User: How can a nanobody grip a surface where greasy side chains and strand backbone lie among charges of both signs? That is the problem at this site on a bacterial GDP-mannose pyrophosphatase.

The target is: MSDKKEIFRGRVFSVGIEEHRMPDGRLSHFEIVRHPGAAAVLPLLKDDRIILIRQYRPSIDGMILEIPAGRLEEGETPEQCARREIEEEIGCRVERLSPLGNFYTAVGFSDIYLHLFAAEVTEEGEQALEEDEFIEVLRLPLQEALALLERGEITDAKTVMALLLHTHHCGNG

The starting nanobody is: QLQLVESGGGLVQAGGSMRLSCAASRNIIGQEVGWHRQAPGKQRELVAKIWLSFADYADSVKGRFTISRDNTKNTVYLQMNSLKVEDTAVYYCAAANYRENSFYWGQGTQVTVSS

Modelled complex:
């Protein structure tokens, strides 16, 4: 049983110093960010178009191109989270949800676990942004998004992963 | 803080071309960057803006001016073709300052188009 000293608890994550027994039996201390997990979704429209969002991120004081994403809420499955985030952030309904994979995104200091999906969507829902969300919806051909990625203009890792994994899955059939 | 330095201005004949550069002191990939201009006795006006590869232009310059960026050099360019006397102005580079709901401004570079 590891010993944990929580230093900070925010709305989304907590930070602590944790004592862990290592495989050789010795005790070590680590600064760890604990996170409830997240879902992110590549929204697919007809005619090989996708949806990305342009979102302000305080951590970089800038606008970044992303797929819709959010943290899991208490009692929520990743699939439920994916459907909710699509409706809230881009005002769409999910017709079909397909998993792309699950990933630790910052395993050196955090247990954040990302559930990644592609979703066939219809534009029949309504956006419901939080007060602190600044999101612009962009609709573009998949090939144009891949060109942005190749030019290094997509710098959000989950968005890169979703585009590449989706393309790989379609290529494999 | 972000510093912007414009260069490339000068005197050019009507119908000519000129390229302006705006060098940033740090990575600006997350910033929307615009070129604005101010002619004598007039208000400063947006000429072109760019975020990533997405560009927008004022109607008065569409088809003649091209904004572009090189993120490896932290630089934004304005290629101005088919220049007219009415393009004469001081041209300023501006980058979005989202935290302050404002802009970082360069010092400006003079463009003079003679007939």
């Amino acid at each position: 049983m590891s010993d944990k000293k929580e230093i900070f608890r925010g709305r989304v994550f907590s930070v602590g110093i944790e004592e862990h027994r290592m495989p050789d039996g010795r005790l070590s201390h680590f600064e760890i960010v604990r996170h409830p997990g997240a879902a992110a979704v590549l929204p697919l429209l007809k005619d090989d178009r996708i949806i990305l969002i342009r979102q302000y991120r305080p951590s970089i004081d800038g606008m970044i191109l992303e797929i819709p994403a959010g943290r899991l809420e208490e009692g929520e499955t990743p699939e439920q989270c994916a459907r909710r985030e699509i409706e809230e952030e881009i005002g769409c309904r999910v017709e079909r949800l397909s998993p792309l994979g699950n990933f630790y995104t910052a395993v050196g200091f955090s247990d954040i676990y990302l559930h990644l999906f592609a979703a066939e969507v219809t534009e029949e829902g309504e956006q419901a942004l939080e007060e602190d969300e600044f999101i612009e919806v962009l609709r573009l051909p998949l090939q144009e998004a891949l060109a942005l990625l190749e030019r290094g203009e997509i710098t959000d890792a989950k968005t890169v992963m979703a585009l590449l994994l989706h393309t790989h899955h379609c290529g494999n059939g | 803080q972000l510093q912007l330095v414009e260069s490339g201005g000068g005197l050019v004949q009507a119908g000519g071309s000129m390229r302006l550069s705006c060098a940033a002191s740090r990575n600006i990939i997350g910033q929307e960057v615009g070129w604005h201009r101010q002619a004598p006795g007039k208000q400063r006006e947006l000429v072109a803006k760019i975020w990533l590869s997405f560009a927008d232009y004022a109607d008065s310059v569409k088809g003649r001016f091209t904004i572009s960026r090189d993120n490896t050099k932290n630089t934004v360019y304005l290629q101005m073709n088919s220049l007219k006397v009415e393009d004469t102005a001081v041209y300023y580079c501006a980058a979005a300052n989202y935290r302050e709901n404002s802009f970082y401004w360069g010092q400006g570079t003079q463009v003079t188009v003679s007939s």

Model: It has to cover nonpolar surface while leaving polar groups with partners or access to water. With each chain numbered sequentially, not by an antibody scheme, the binder's CDR1 loop meets target Arg54 and Met63, CDR2 reaches from there to Arg151 and Glu153, and CDR3 lies by Tyr56 and Asp61. All structures and effects here come from a prediction model's assessment of the interface, with nothing measured in a lab.

User: Call the best design so far the parent. What does Glu32→Asp do in CDR1?

Model: Binder Glu32 forms a salt bridge with target Arg54, and shortening it is predicted to be beneficial. Asp32 keeps that bridge. With one less methylene, it may hold the charge in place at a lower cost in flexibility. This variant becomes the parent.

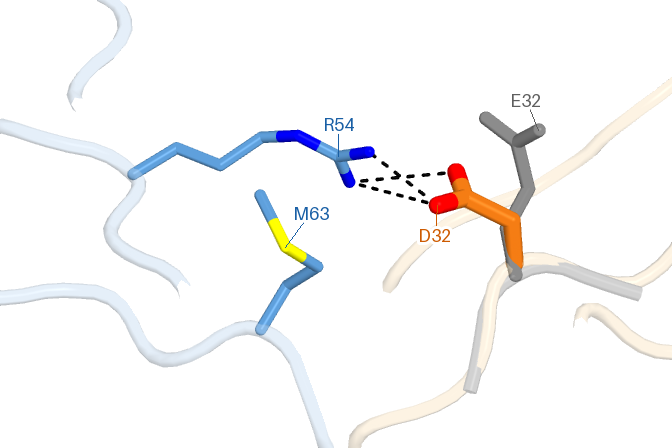
Glu32→Asp, with the old side chain gray, the new one orange, and target Arg54 and Met63 blue. These views use one predicted model apiece and draw its polar contacts as dashes; only those that persist from model to model count as bonds in the text.

User: What about Gly30→Glu/Asp32→Ser?

Model: Binder Gly30 makes a backbone-to-backbone hydrogen bond with target Met63, while Asp32 pairs with Arg54. The combination is computed to be unfavorable. Glu30 keeps the backbone bond, lies against target Ile60, Gly62 and Met63, and hydrogen bonds to Thr155, but Ser32 hardly reaches Arg54. The lost salt bridge may outweigh the gains, though the two substitutions cannot be separated.

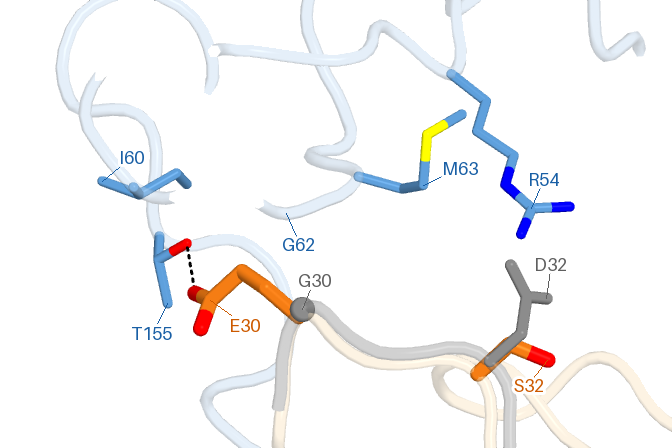
Gly30→Glu/Asp32→Ser beside target Arg54, Ile60, Gly62, Met63 and Thr155.

User: And Leu52→Ser/Arg99→Tyr?

Model: Leu52 in CDR2 rests on target Leu65 and Glu153, and Arg99 in CDR3 leans on target Asp61. This pair is predicted to be strongly deleterious. The binder has no reliable placement, so new contacts cannot be read. Removing nonpolar surface at position 52 is one possible cause.

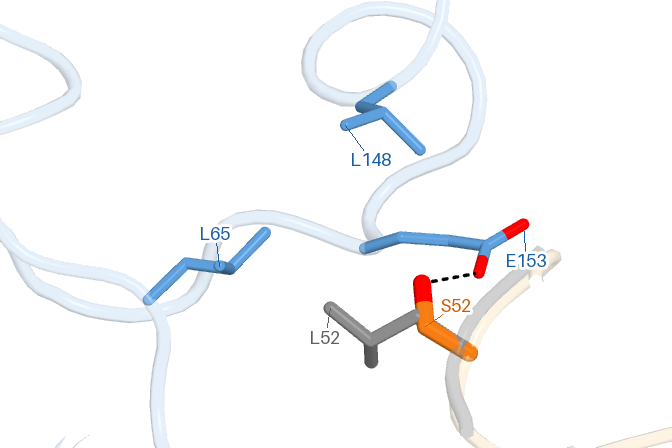
Leu52→Ser near target Leu65, Leu148 and Glu153.

User: How does Ser53→Tyr fare?

Model: Binder Ser53 hydrogen bonds to target Arg151 and Glu153, and its backbone also bonds to Glu153. Tyrosine here is predicted to be harmful. It gives up those bonds and settles on target Leu148, which binder Phe54 no longer touches. Its hydroxyl probably sits too far from the backbone to do serine's job.

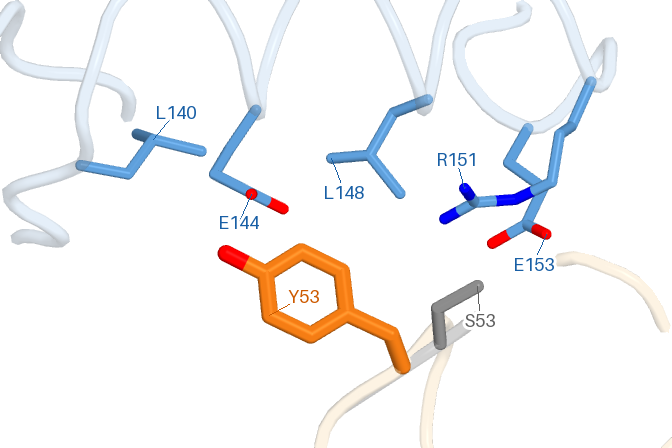
Ser53→Tyr with target Leu148, Arg151 and Glu153.

User: What happens with Tyr98→Phe in CDR3?

Model: Binder Tyr98 lies against target Tyr56, Gly62 and Met63. Removing its hydroxyl is computed to be unfavorable. Phe98 touches the same residues, and binder Gln31 even gains a hydrogen bond to the backbone of target Asp61, so the contacts do not explain the result.

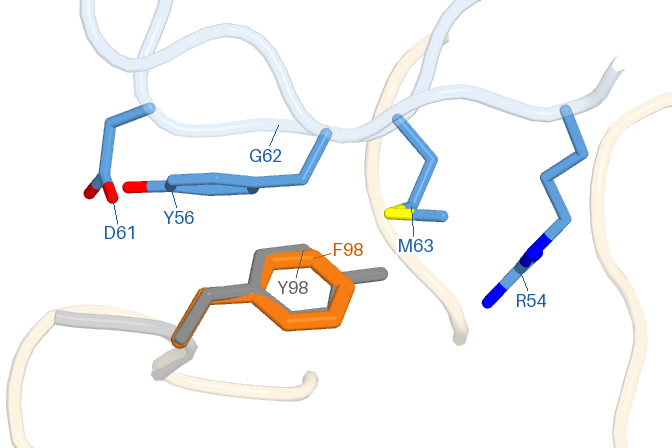
Tyr98→Phe with target Tyr56, Gly62 and Met63.

User: And Asp32→Leu/Tyr98→Ser?

Model: Binder Asp32 supplies the bridge to target Arg54, and Tyr98 covers the patch around target Tyr56. Replacing both is predicted to be very harmful, and no dependable complex emerges. Leucine cannot pair with a charge and serine cannot cover what a ring does, so either loss could contribute.

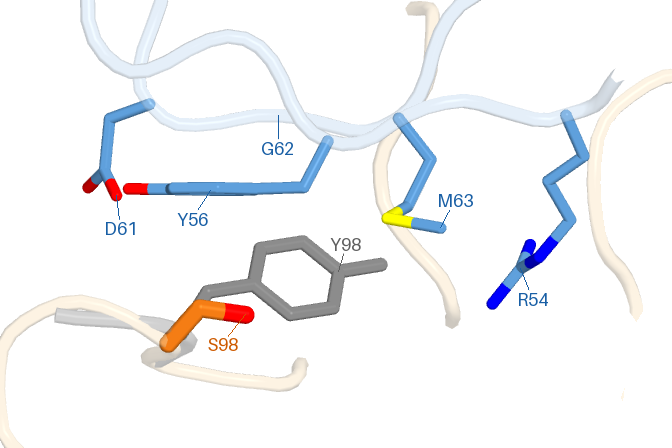
Tyr98→Ser, laid onto the parent's pose, near target Tyr56, Gly62 and Met63.

User: What does Ser53→Gly/Phe54→Ser do?

Model: In the parent, Ser53 bonds to target Arg151 and Glu153, and Phe54 sits on Leu148 in a target helix. The variant is computed to be highly unfavorable. Gly53 retains only the backbone bond to Glu153, Ser54 finds no lasting partner, and binder Arg99 stops resting on target Asp61. Losing polar and hydrophobic contacts side by side probably loosens CDR2.

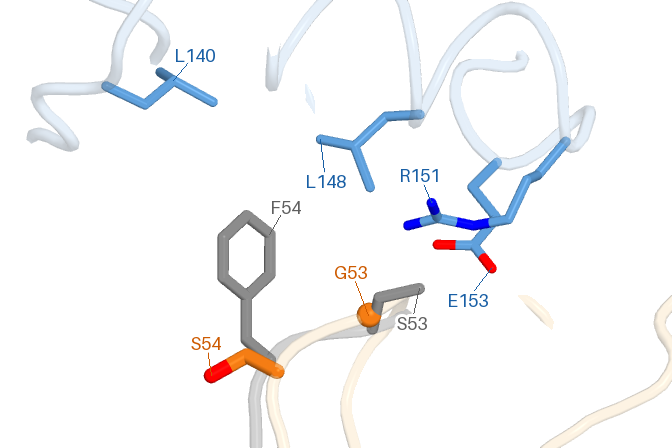
Ser53→Gly/Phe54→Ser beside target Leu140, Leu148, Arg151 and Glu153.

User: How about Leu52→Phe/Arg99→Asn?

Model: Binder Leu52 contacts target Leu65 and Glu153, and Arg99 contacts target Asp61. Together these substitutions are predicted to be severely deleterious. The binder's position becomes too uncertain to assign contacts. A phenyl ring may be too bulky at position 52, but a role for Asn99 cannot be excluded.

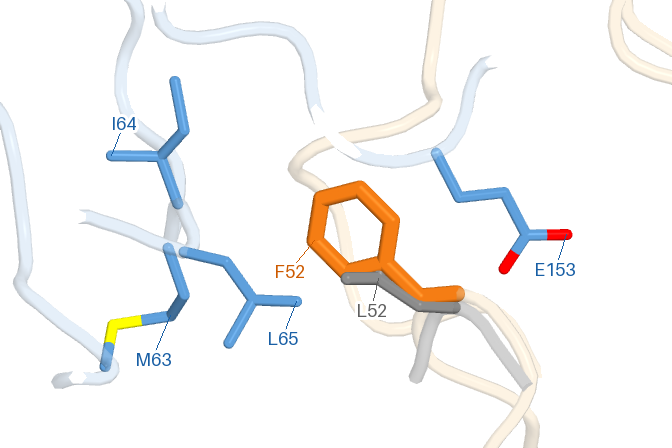
Leu52→Phe near target Met63, Ile64, Leu65 and Glu153.

User: What about Trp51→Met in CDR2?

Model: Binder Trp51 spreads over target Arg54, Met63, Ile64 and Leu65 and hydrogen bonds to the Met63 backbone. Methionine is predicted to be deleterious. Met51 touches only Arg54, and the interface shifts. Binder Gly30, Phe54 and Arg99 lose contacts, while Arg26 gains a salt bridge with target Asp61 and Ile29 meets target Glu153 and Thr155. A flexible thioether likely cannot replace the broad indole face and its NH donor.

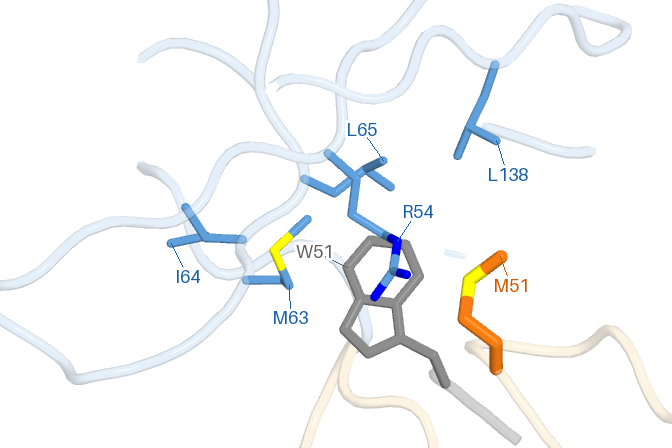
Trp51→Met with target Arg54, Met63, Ile64, Leu65 and Leu138.

User: And Phe54→Pro?

Model: The binder's Phe54 ring lies on target Leu148. Proline in its place is computed to be strongly unfavorable. Pro54 makes no persistent contact, and neighboring Ser53 loses its side-chain hydrogen bonds to target Arg151 and Glu153. Proline restricts the backbone, so it may reshape the loop as well as remove a hydrophobic contact.

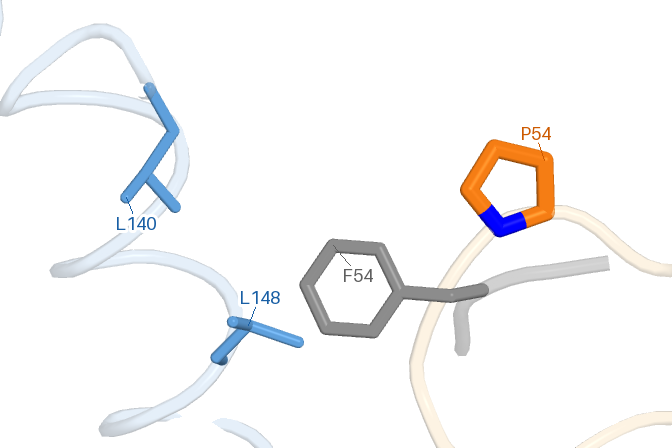
Phe54→Pro near target Leu140 and Leu148.

User: What comes of Asp32→Asn/Leu52→Pro?

Model: Binder Asp32 pairs with target Arg54, and Leu52 sits against target Leu65 and Glu153. The change is predicted to be very harmful, leaving no trustworthy binding arrangement. Asparagine has aspartate's shape without its charge, and proline may distort CDR2. Either could be responsible.

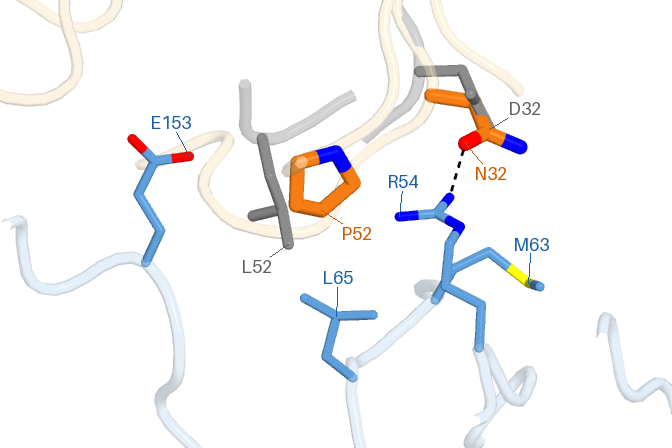
Asp32→Asn/Leu52→Pro with target Arg54, Met63, Leu65 and Glu153.

User: And Leu52→Val/Arg99→Asp?

Model: Again the old contacts are binder Leu52 with target Leu65 and Glu153, and binder Arg99 with target Asp61. This pair is predicted to be neutral, so the parent still carries only Glu32→Asp. Val52 keeps both of leucine's partners. Asp99 bonds to Asp61 through its backbone but brings like charges together. Elsewhere, binder Ile29, Gln31 and Trp51 gain contacts with target Thr155, Asp61 and Leu138, respectively, which may offset the repulsion. Arginine appears dispensable here, hinting that position 52 mattered more in the earlier pairs at 52 and 99.

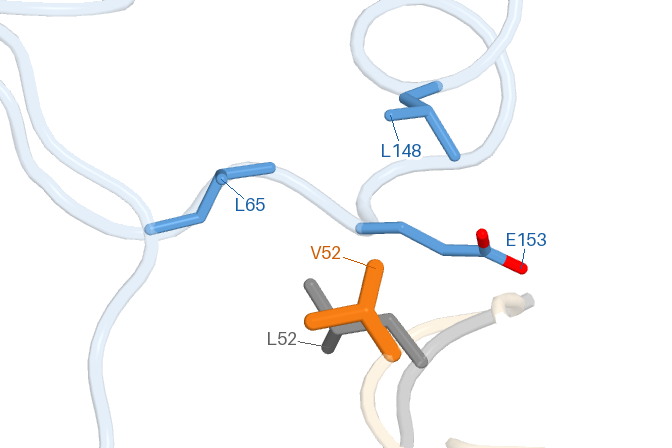
Leu52→Val near target Leu65, Leu148 and Glu153.

User: What does Gly30→Asn do?

Model: Binder Gly30 offers only its backbone bond to target Met63. Adding the amide side chain is predicted to be helpful. Asn30 preserves that bond and nestles against target Ile60 and Ile64. Binder Ile29 now reaches target Glu153, Trp51 reaches Leu138, and Tyr98 reaches Asp61. Asparagine may fill spare room and steady a flexible loop. The new parent carries Asn30 and Asp32.

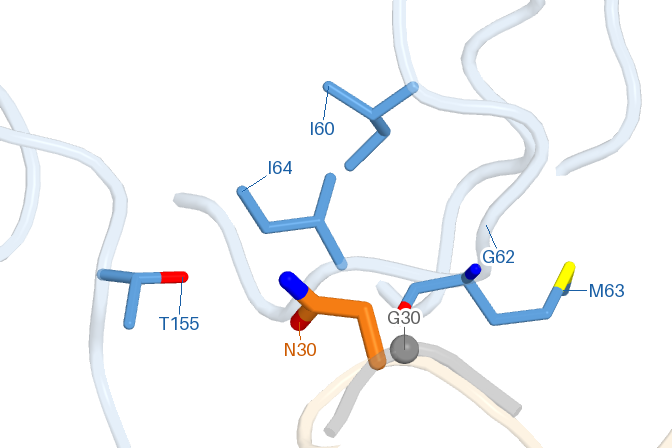
Gly30→Asn beside target Ile60, Met63 and Ile64.

User: How about Asn30→Leu?

Model: Binder Asn30 touches target Ile60 and Ile64 and holds the backbone bond to Met63. The swap is computed to be unfavorable. Leu30 keeps these contacts and also presses on Gly62 and Met63, but binder Tyr98 loses touch with target Asp61. A compact polar group may suit this stretch of backbone better than a greasy one, despite the nearby isoleucines.

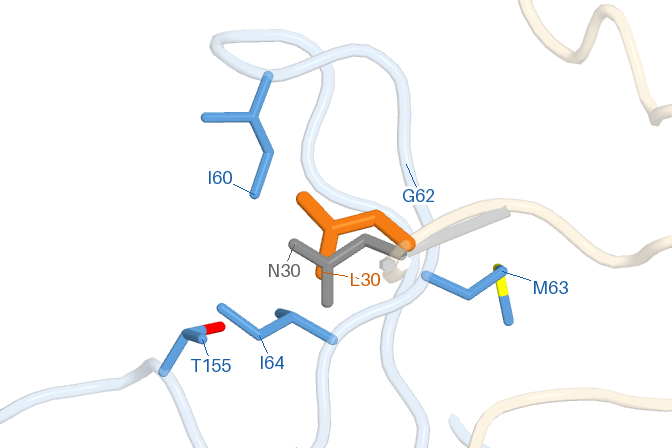
Asn30→Leu beside target Ile60, Gly62, Met63 and Ile64.

User: What about Ile29→Leu/Asn97→Arg?

Model: Ile29 in CDR1 rests on target Glu153, while Asn97 in CDR3 only grazes target Asp61. This variant is computed to be favorable and becomes the parent. Leu29 still rests on Glu153, Arg97 remains marginal to Asp61, and binder Asn30 gains a further hydrogen bond to the backbone of target Met63. The loops may settle more snugly, but neither substitution can be credited alone.

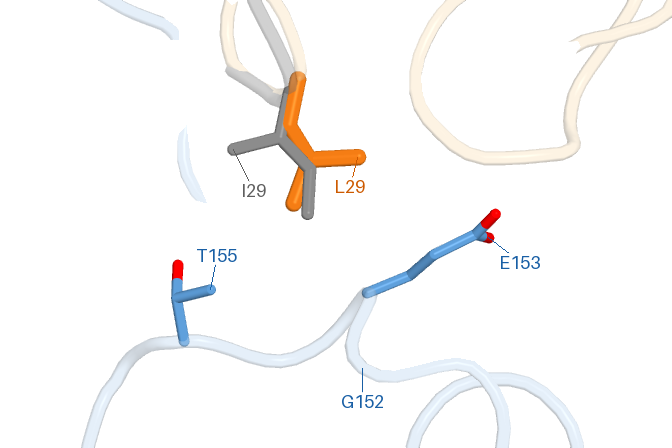
Ile29→Leu near target Gly152, Glu153 and Thr155.

User: And Ser53→Ile?

Model: Binder Ser53 still hydrogen bonds to target Arg151 and Glu153. Isoleucine is predicted to be harmful. Ile53 trades those bonds for contact with target Leu148, binder Phe54 moves from Leu148 to Leu138, and Leu52 loses target Glu153. As with tyrosine, a larger residue seems to compete for Phe54's place while abandoning serine's polar partners.

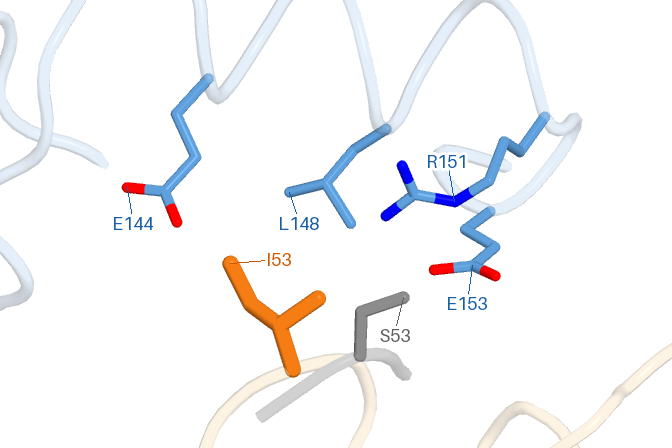
Ser53→Ile with target Glu144, Leu148, Arg151 and Glu153.

User: Which design comes out best overall?

Model: The one carrying Ile29→Leu/Gly30→Asn/Glu32→Asp/Asn97→Arg. Relative to the start, this set is computed to be strongly favorable, and its interface is predicted with confidence.

Its sequence is: QLQLVESGGGLVQAGGSMRLSCAASRNILNQDVGWHRQAPGKQRELVAKIWLSFADYADSVKGRFTISRDNTKNTVYLQMNSLKVEDTAVYYCAAARYRENSFYWGQGTQVTVSS

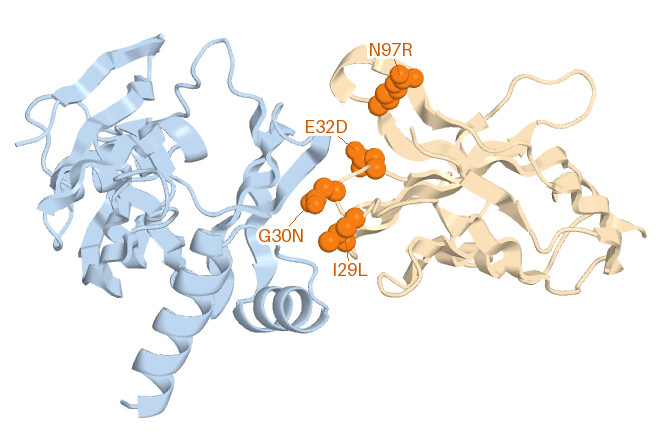
The whole final complex, with the target pale blue, the binder pale orange, and side chains that differ from the start as orange spheres.

User: So what does this target want from a binder?

Model: In CDR1, the predictions favor a short acid at position 32 facing target Arg54, and asparagine at 30, bonding to the Met63 backbone. In CDR2, they favor tryptophan at 51 across the target's strand residues, a medium aliphatic side chain at 52 against Leu65, serine at 53 for Arg151 and Glu153, and phenylalanine at 54 on Leu148. In CDR3, tyrosine is preferred to phenylalanine at 98, beside target Tyr56, while 99 appears more tolerant. Binder Leu29 and Arg97 are supported only as a pair.

The predictions disfavor bulk at 53, proline at 54, methionine at 51 and leucine in place of Asn30. They also disfavor variants that remove the charge at 32 or put serine, phenylalanine or proline at 52, though that evidence comes from paired substitutions. Touching more of the target does not by itself improve predicted binding, particularly when a salt bridge or hydrogen bond is given up along the way.